# A minibinder at the strand edge of a UspA domain

The target was a UspA domain-containing protein from Agrilactobacillus: MAYKNILIATDGSAQAQKAFDQAVDLAKTFDAKLYIVEVVEPLYYDRSTEVLPAARANAKSDLEKLATTAKGKGLTNFETRQEEGSPREIIAENLPKELNIDLIVISATGRSRTERLLLGSVSDYVSRRAKTQVLIVR

The starting design was a 67-residue minibinder: MREEERLREEMRRLAEWMRSRSGATIEPIPDPDAGIVVFEFRNADGTVLEWVLREEQAERLLEFLRQ

A model of the two together, with the target as the first chain:
């Protein structure tokens, strides 16, 4: 059966929230497990000891809020994942292989980009490189 | 039931889910360099859903939509 393991990639932005809401509805509709994923990218943050720990704490807080929202929407079959490394590779390749993901949900843009008509670099990479089906939410 | 038939049925279910949100005619946008086809669904409130499929699976969706 298809659409049994769904990945929703989030960066805590308002655009990511729209994609999250769609992913929760999908998971309920298909009776699928939802993997709620945020990736902390160490190279994006200064290598100082203070900035990376804060980024990790923010991701943990984001995921806790999303877990609460998922529960509030009546979804029980979900799991949060905080990962570190390259977001594009983790979302498009590593996690789908590890978790047998059959649908990736992602917003068209993230925190680093305004609504200008283009895909963000992570979304563009994922749509072109993932072997799974991808749903982009604008 | 064969795996191909199951995949087609689940893709129909996803297409129906998207249509319930968008209400718009599906427009395929191929990207042969990447080996994908993007199917765009527009919601009445302006939300856009883009279903990105590998070319093999896109052919199956197109056959379904032509019925």

The site centred on the target's C-terminal strand and tail, Q133 to R138. The binder's third strand ran alongside, with V48, E50 and V52 forming backbone hydrogen bonds to target R138, I136 and V134. Its first helix lay against target Y3, L26, T29 and F30, and binder D31 formed a salt bridge with target R128.

All structures and binding effects described here were computed, not measured. Each candidate was made from the best design so far, called the reference, and compared with it.

## 1. E10M

The E10M candidate was predicted to bind more weakly than the reference and was set aside. In the first helix, methionine kept the glutamate's packing against target A2 and Y3, reached target D102 and added a backbone hydrogen bond to Y3. Binder R13, however, lost its hydrogen bond to the backbone of target T29, which may have outweighed those gains.

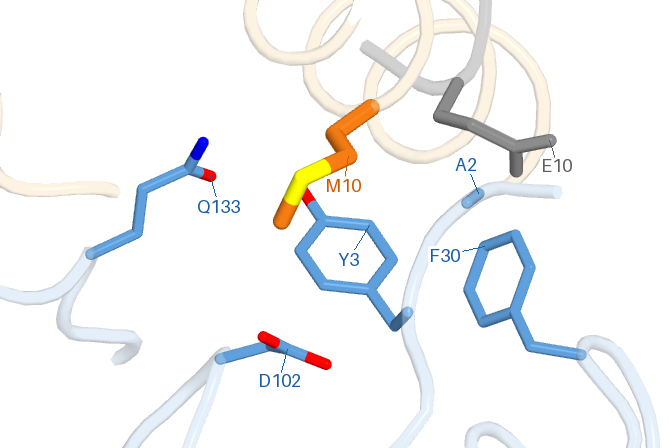
E10M is shown with the old side chain in gray, the new one in orange, and target A2, Y3, F30, D102 and Q133 in blue. These views use one predicted model apiece and draw its polar contacts as dashes; the text follows the consensus of the predictions, so the two can differ.

## 2. L53M

L53M gave a binder modelled as tighter, which became the reference. This third-strand position lay against target Q133 before and after. Around it, binder W51 gained target Y3 and L26, and binder L49 gained target L135, while binder E10 and L14 lost some packing. The flexible methionine may have let its strand settle better against the hydrophobic surface.

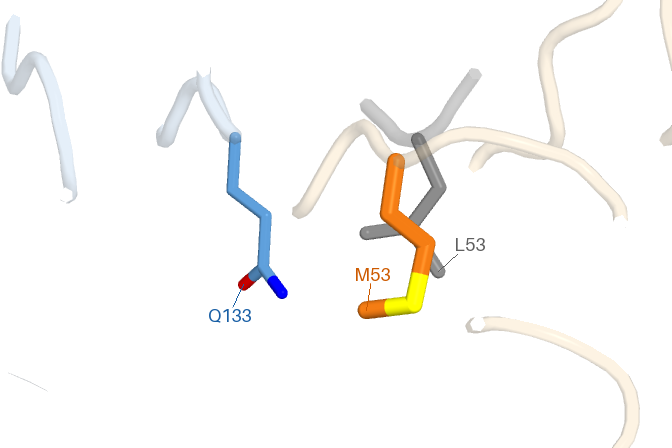
L53M is shown beside target Q133.

## 3. L14H/D31Y

With L14H/D31Y, the binder was expected to bind far less readily, and the pair was discarded. In the first helix, L14 had only grazed target Y3, F30 and Q133, whereas histidine hydrogen-bonded to Y3. In the first strand, tyrosine gave up the salt bridge to target R128. Either a polar ring in hydrophobic surroundings or the tyrosine could have been responsible.

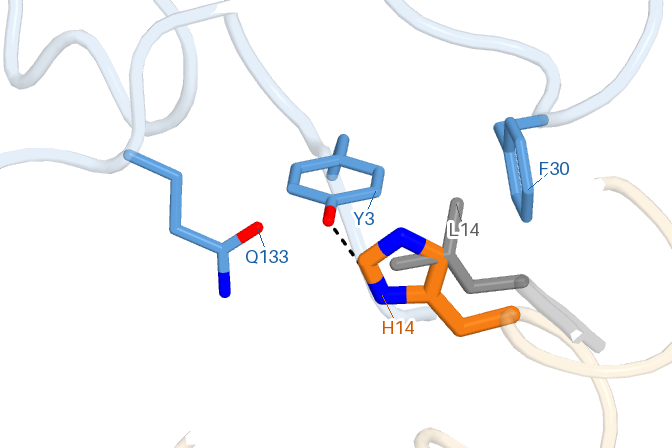
L14H is shown with target Y3, F30 and Q133.

## 4. R6Q

R6Q left the predicted affinity about the same and was not kept. Neither side chain made a lasting contact with the target from this early position in the first helix, so the charge probably mattered little.

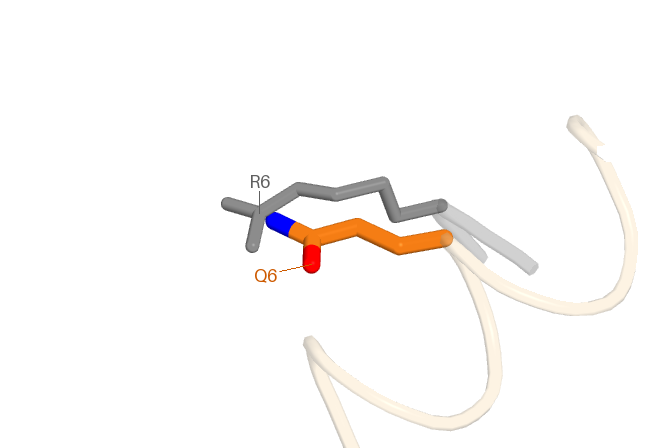
R6Q is shown with no target residue near enough to draw.

## 5. L49D

Relative to the reference, L49D weakened the computed interaction and was dropped. The third-strand leucine had rested against target Q22, L135 and V137, and aspartate kept only V137. New hydrogen bonds joined it to the backbone of target R138, and binder T47 to target K18. But binder V48 lost its pairing with R138, and binder R21 its salt bridge to target D25. A carboxylate seemed ill suited to this largely nonpolar patch.

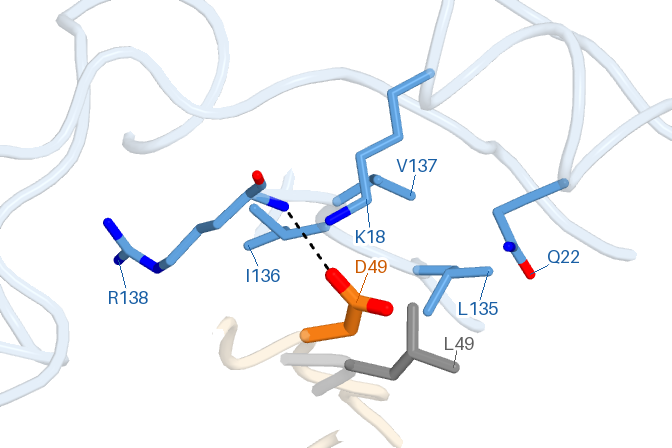
L49D is shown with target K18, Q22 and L135 through R138.

## 6. R21Q/W51F

Predicted binding worsened with R21Q/W51F, and the reference stood. In the first helix, glutamine lost the salt bridge to target D25. In the third strand, phenylalanine still touched target L103 and L135, but lacked the indole's hydrogen bond to target Q133 and its reach to Y3 and L26. The cost could not be assigned to either change alone.

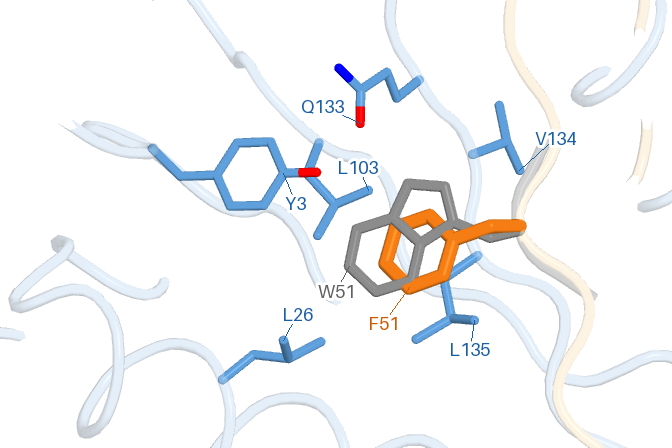
W51F is shown with target Y3, L26, L103 and Q133 through L135.

## 7. I36T/V48I

The I36T/V48I candidate was computed to bind on a par with the reference and was not adopted. In the second strand, I36 had merely brushed target S127. Isoleucine at 48 preserved valine's backbone pairing and packing with target R138. The salt bridge from binder D31 to target R128 disappeared, suggesting that it was dispensable.

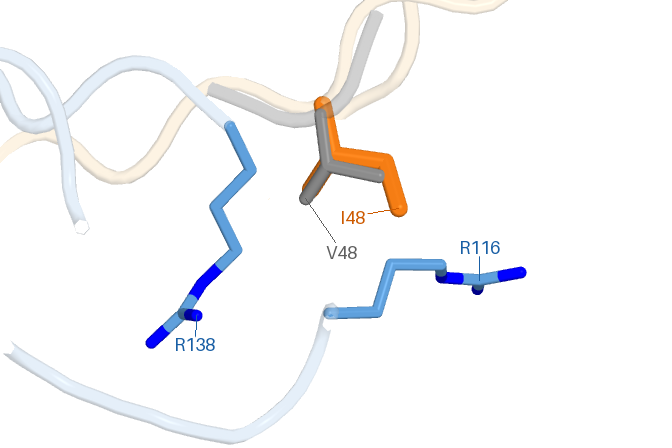
V48I is shown with target R116 and R138.

## 8. Q57E

Q57E gave a binder modelled as about equally tight, so the reference remained. From the second helix, glutamate lay against target Q133 and hydrogen-bonded to it, as glutamine had. The two are similar in shape, and either can accept a hydrogen bond from an amide.

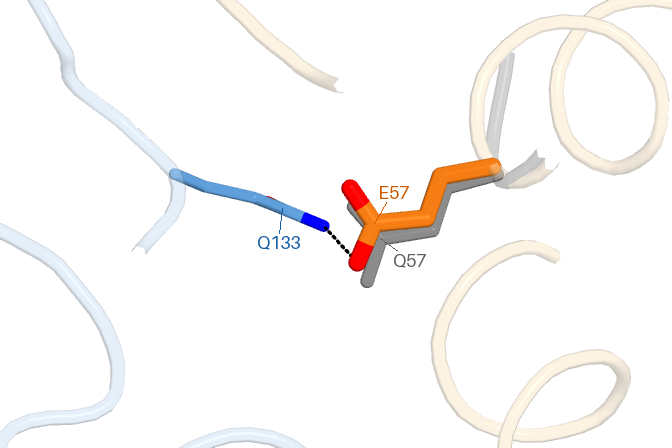
Q57E is shown next to target Q133.

## 9. D31N/N43W

Carrying D31N/N43W, the binder was expected to engage the target less readily, and neither change was kept. Neutral asparagine lost the salt bridge to target R128. In the second strand, N43 had skimmed target Q22, and tryptophan found no steady partner. Binder L49 also left target L135. Since candidate 7 had shed the same salt bridge without penalty, that loss alone was an unconvincing explanation.

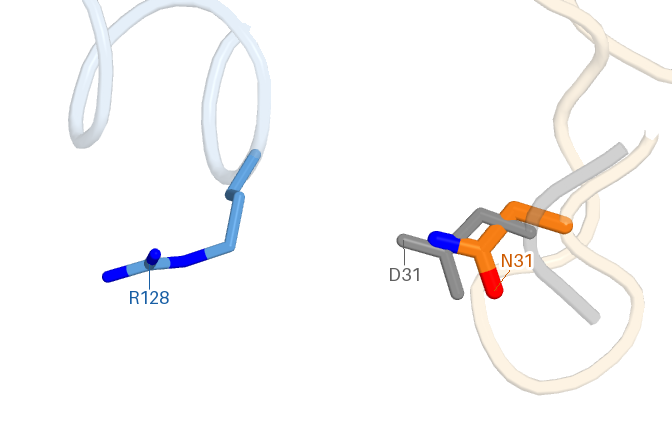
D31N is shown with target R128.

## 10. V48W

V48W lowered the predicted affinity and was discarded. Tryptophan maintained the backbone hydrogen bond and packing with target R138, but binder L49 lost target Q22 and binder W51 lost target Y3 and L26, while the first helix regained some packing. The bulky ring may have shifted the strand in a way that the smaller isoleucine had not.

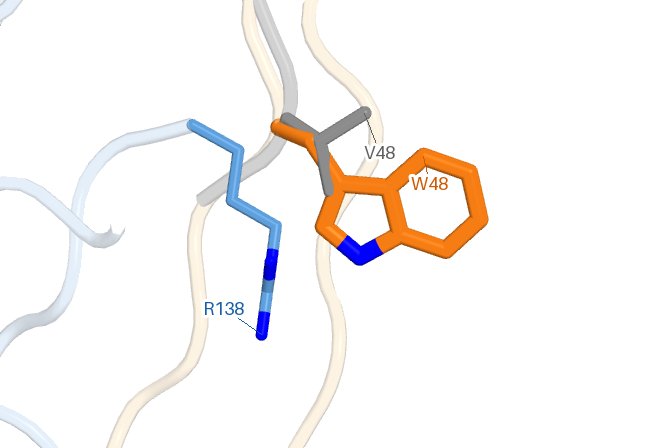
V48W is shown beside target R138.

## 11. W51M

Relative to the reference, W51M made the computed interaction neither stronger nor weaker, and tryptophan stayed. Methionine held target L103 and L135 while giving up target Y3, L26 and the hydrogen bond to Q133. Covering the two leucines may have been enough, perhaps helped by new packing of binder R13 on target A2 and binder L14 on target Y3. Phenylalanine had kept the same two partners, so these direct contacts did not explain candidate 6.

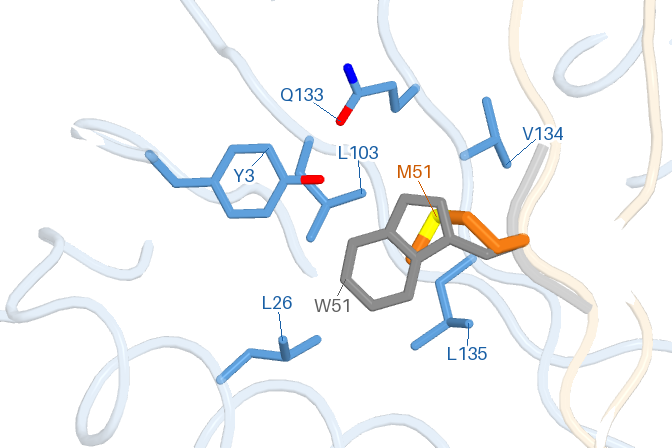
W51M is shown among target Y3, L26, L103 and Q133 through L135.

## 12. W17K

Predicted binding worsened greatly with W17K, which was rejected. From the first helix, tryptophan had covered target L26 and T29. Lysine touched target T29 and F30 but left L26, and binder L49 lost target L135. A slender, charged chain was probably a poor substitute for a broad ring on this face of the target helix.

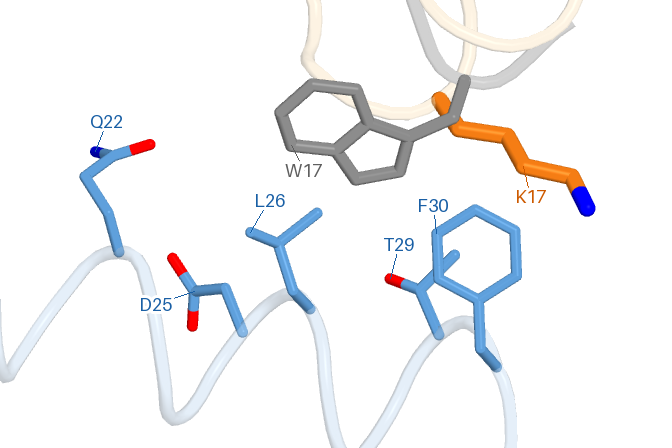
W17K is shown with target Q22, D25, L26, T29 and F30.

## 13. Q57M

The Q57M candidate was predicted to bind about as well as the reference and was not carried forward. Methionine lost glutamine's hydrogen bond to target Q133 and kept only a glancing contact. That bond apparently contributed little, as is common where water competes for polar groups.

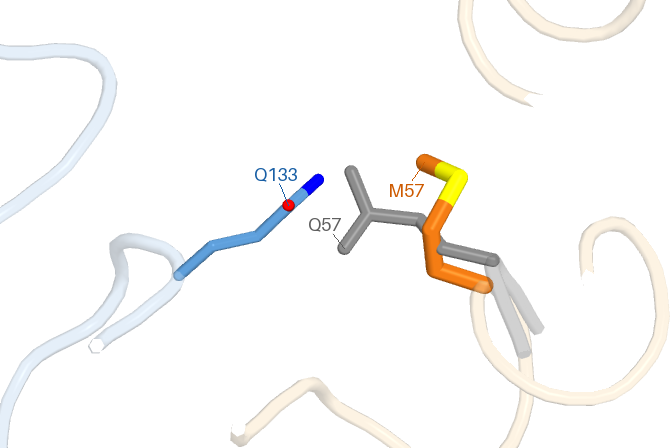
Q57M is shown with target Q133.

## 14. M11T/L14W

M11T/L14W gave a binder modelled as much looser, and it was dropped. Both original first-helix residues had touched the target only lightly. Threonine grazed target M1, while tryptophan pressed against target M1 and Y3. Binder M53 also reached target M1, and binder L49 lost target L135. Crowding at 14 was plausible, but so was disturbed packing within the binder after the loss of M11.

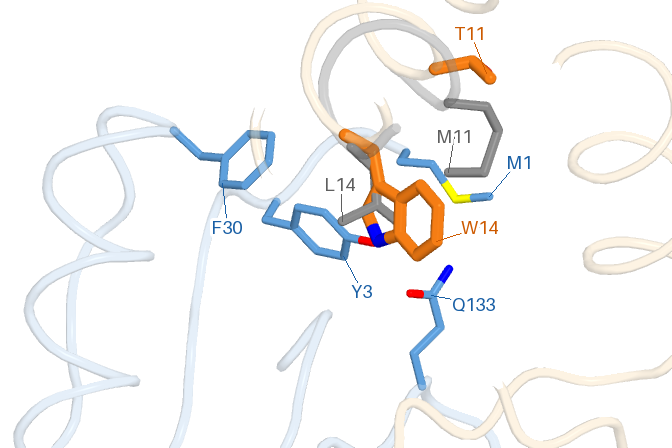
M11T/L14W is shown with target M1, Y3, F30 and Q133.

## 15. S22A

With S22A, the binder was expected to bind as before, and the reference was retained. This binder loop position had no stable contact with the target, with or without its hydroxyl group.

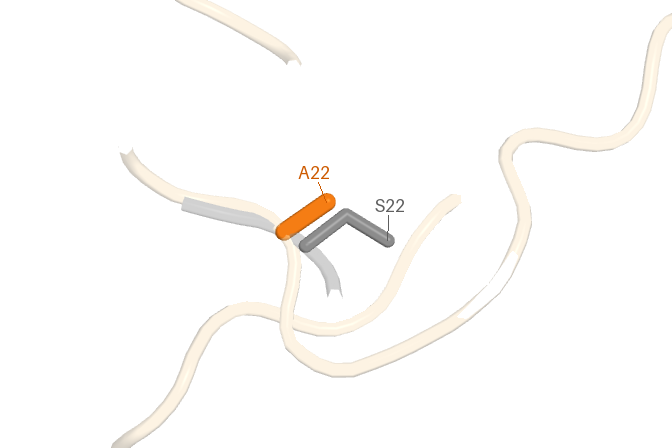
S22A is shown with no target residue within drawing range.

## 16. E50D

E50D kept the predicted affinity roughly unchanged and was not adopted. The shorter acid preserved the third strand's backbone hydrogen bond to target I136 and the salt bridge to target R138, though it no longer packed against that arginine. Binder E40 gained its own salt bridge to R138, possibly compensating.

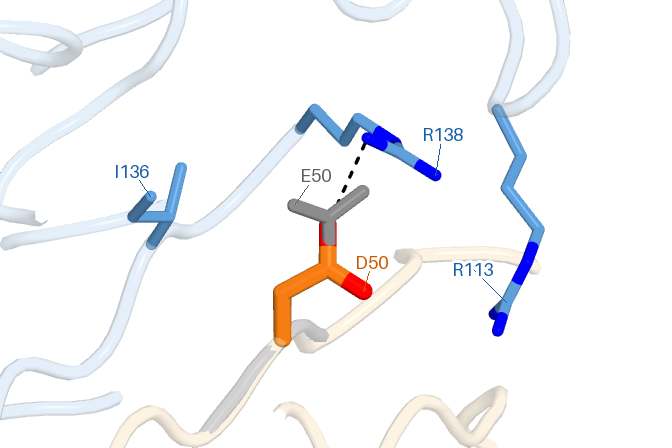
E50D is shown with target R113, I136 and R138.

## 17. E10K/E50Q

Relative to the reference, E10K/E50Q weakened the computed interaction and was set aside. Lysine kept target M1 and A2 and added Y3. Glutamine kept the backbone pairing with target I136 but replaced the salt bridge to target R138 with a hydrogen bond. Binder L49 and W51 lost some packing as binder R6 and L14 gained some. Removing either acid could have mattered.

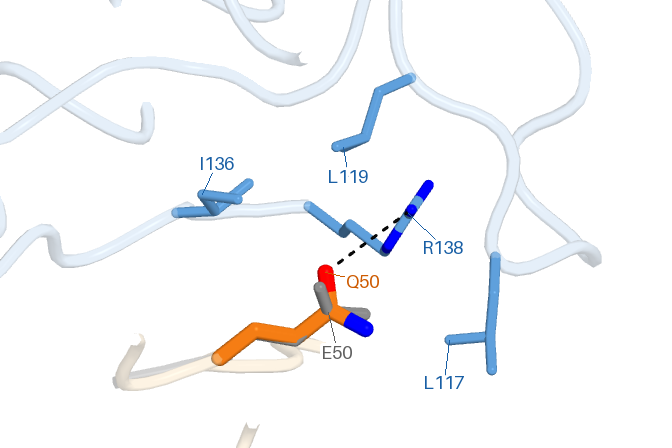
E50Q is shown with target L117, L119, I136 and R138.

## 18. R21Q/R42P

Predicted binding improved with R21Q/R42P, which became the reference. Glutamine gave up the salt bridge to target D25, and position 42, in the second strand, had no steady target contact as arginine or proline. The contacts did not explain the gain. A stiffer backbone or reduced positive charge might have helped, but neither change was tested alone.

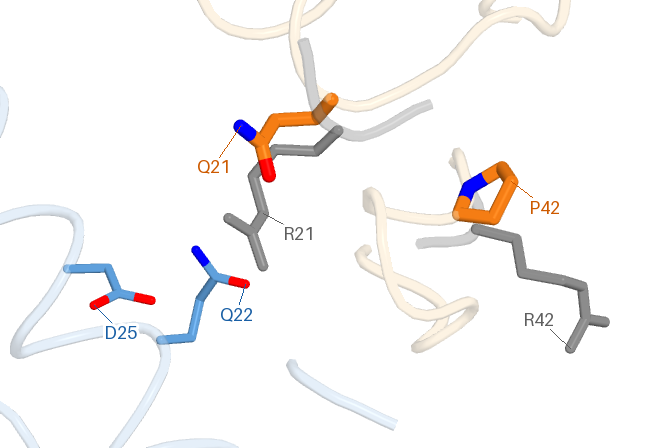
R21Q/R42P is shown with target Q22 and D25.

## The resulting design

The best design overall carried R21Q/R42P/L53M: MREEERLREEMRRLAEWMRSQSGATIEPIPDPDAGIVVFEFPNADGTVLEWVMREEQAERLLEFLRQ

It was predicted to bind far better than the starting design, and its interface was modelled with confidence.

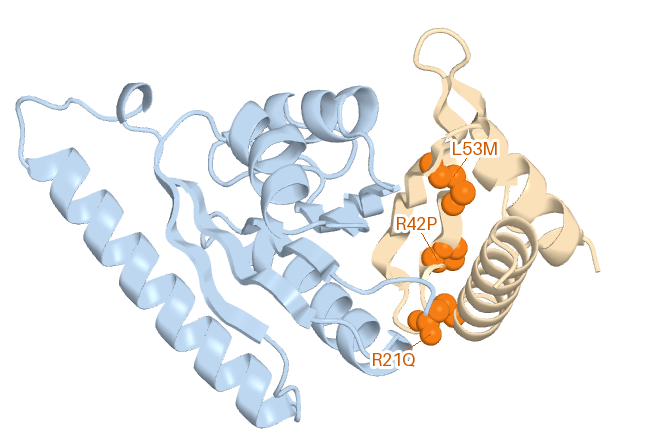
The final complex is shown with the target in pale blue, the binder in pale orange and the side chains that differ from the start as orange spheres.

## What the target wanted from a binder

The predictions favored a binder strand paired through the backbone at 48, 50 and 52 with target R138, I136 and V134. Along it they favored a modest aliphatic residue at 48, leucine at 49 against target L135 and V137, and an acid of either length at 50 facing target R138. Tryptophan or methionine suited 51, over target L103 and L135, and methionine was preferred to leucine at 53. In the binder's first helix, they strongly favored tryptophan over lysine at 17, against target L26 and T29, and preferred glutamate to methionine at 10.

Binder positions 6, 22 and 57 tolerated the changes tried, and the salt bridges to target D25 and R128 appeared optional. Binder Q21 and P42 were favored as a pair. The predictions argued against aspartate at 49, lysine at 17 and great bulk at 48. Aromatic rings at 14 and replacements of binder D31 also warranted caution, although each was tried only alongside another change.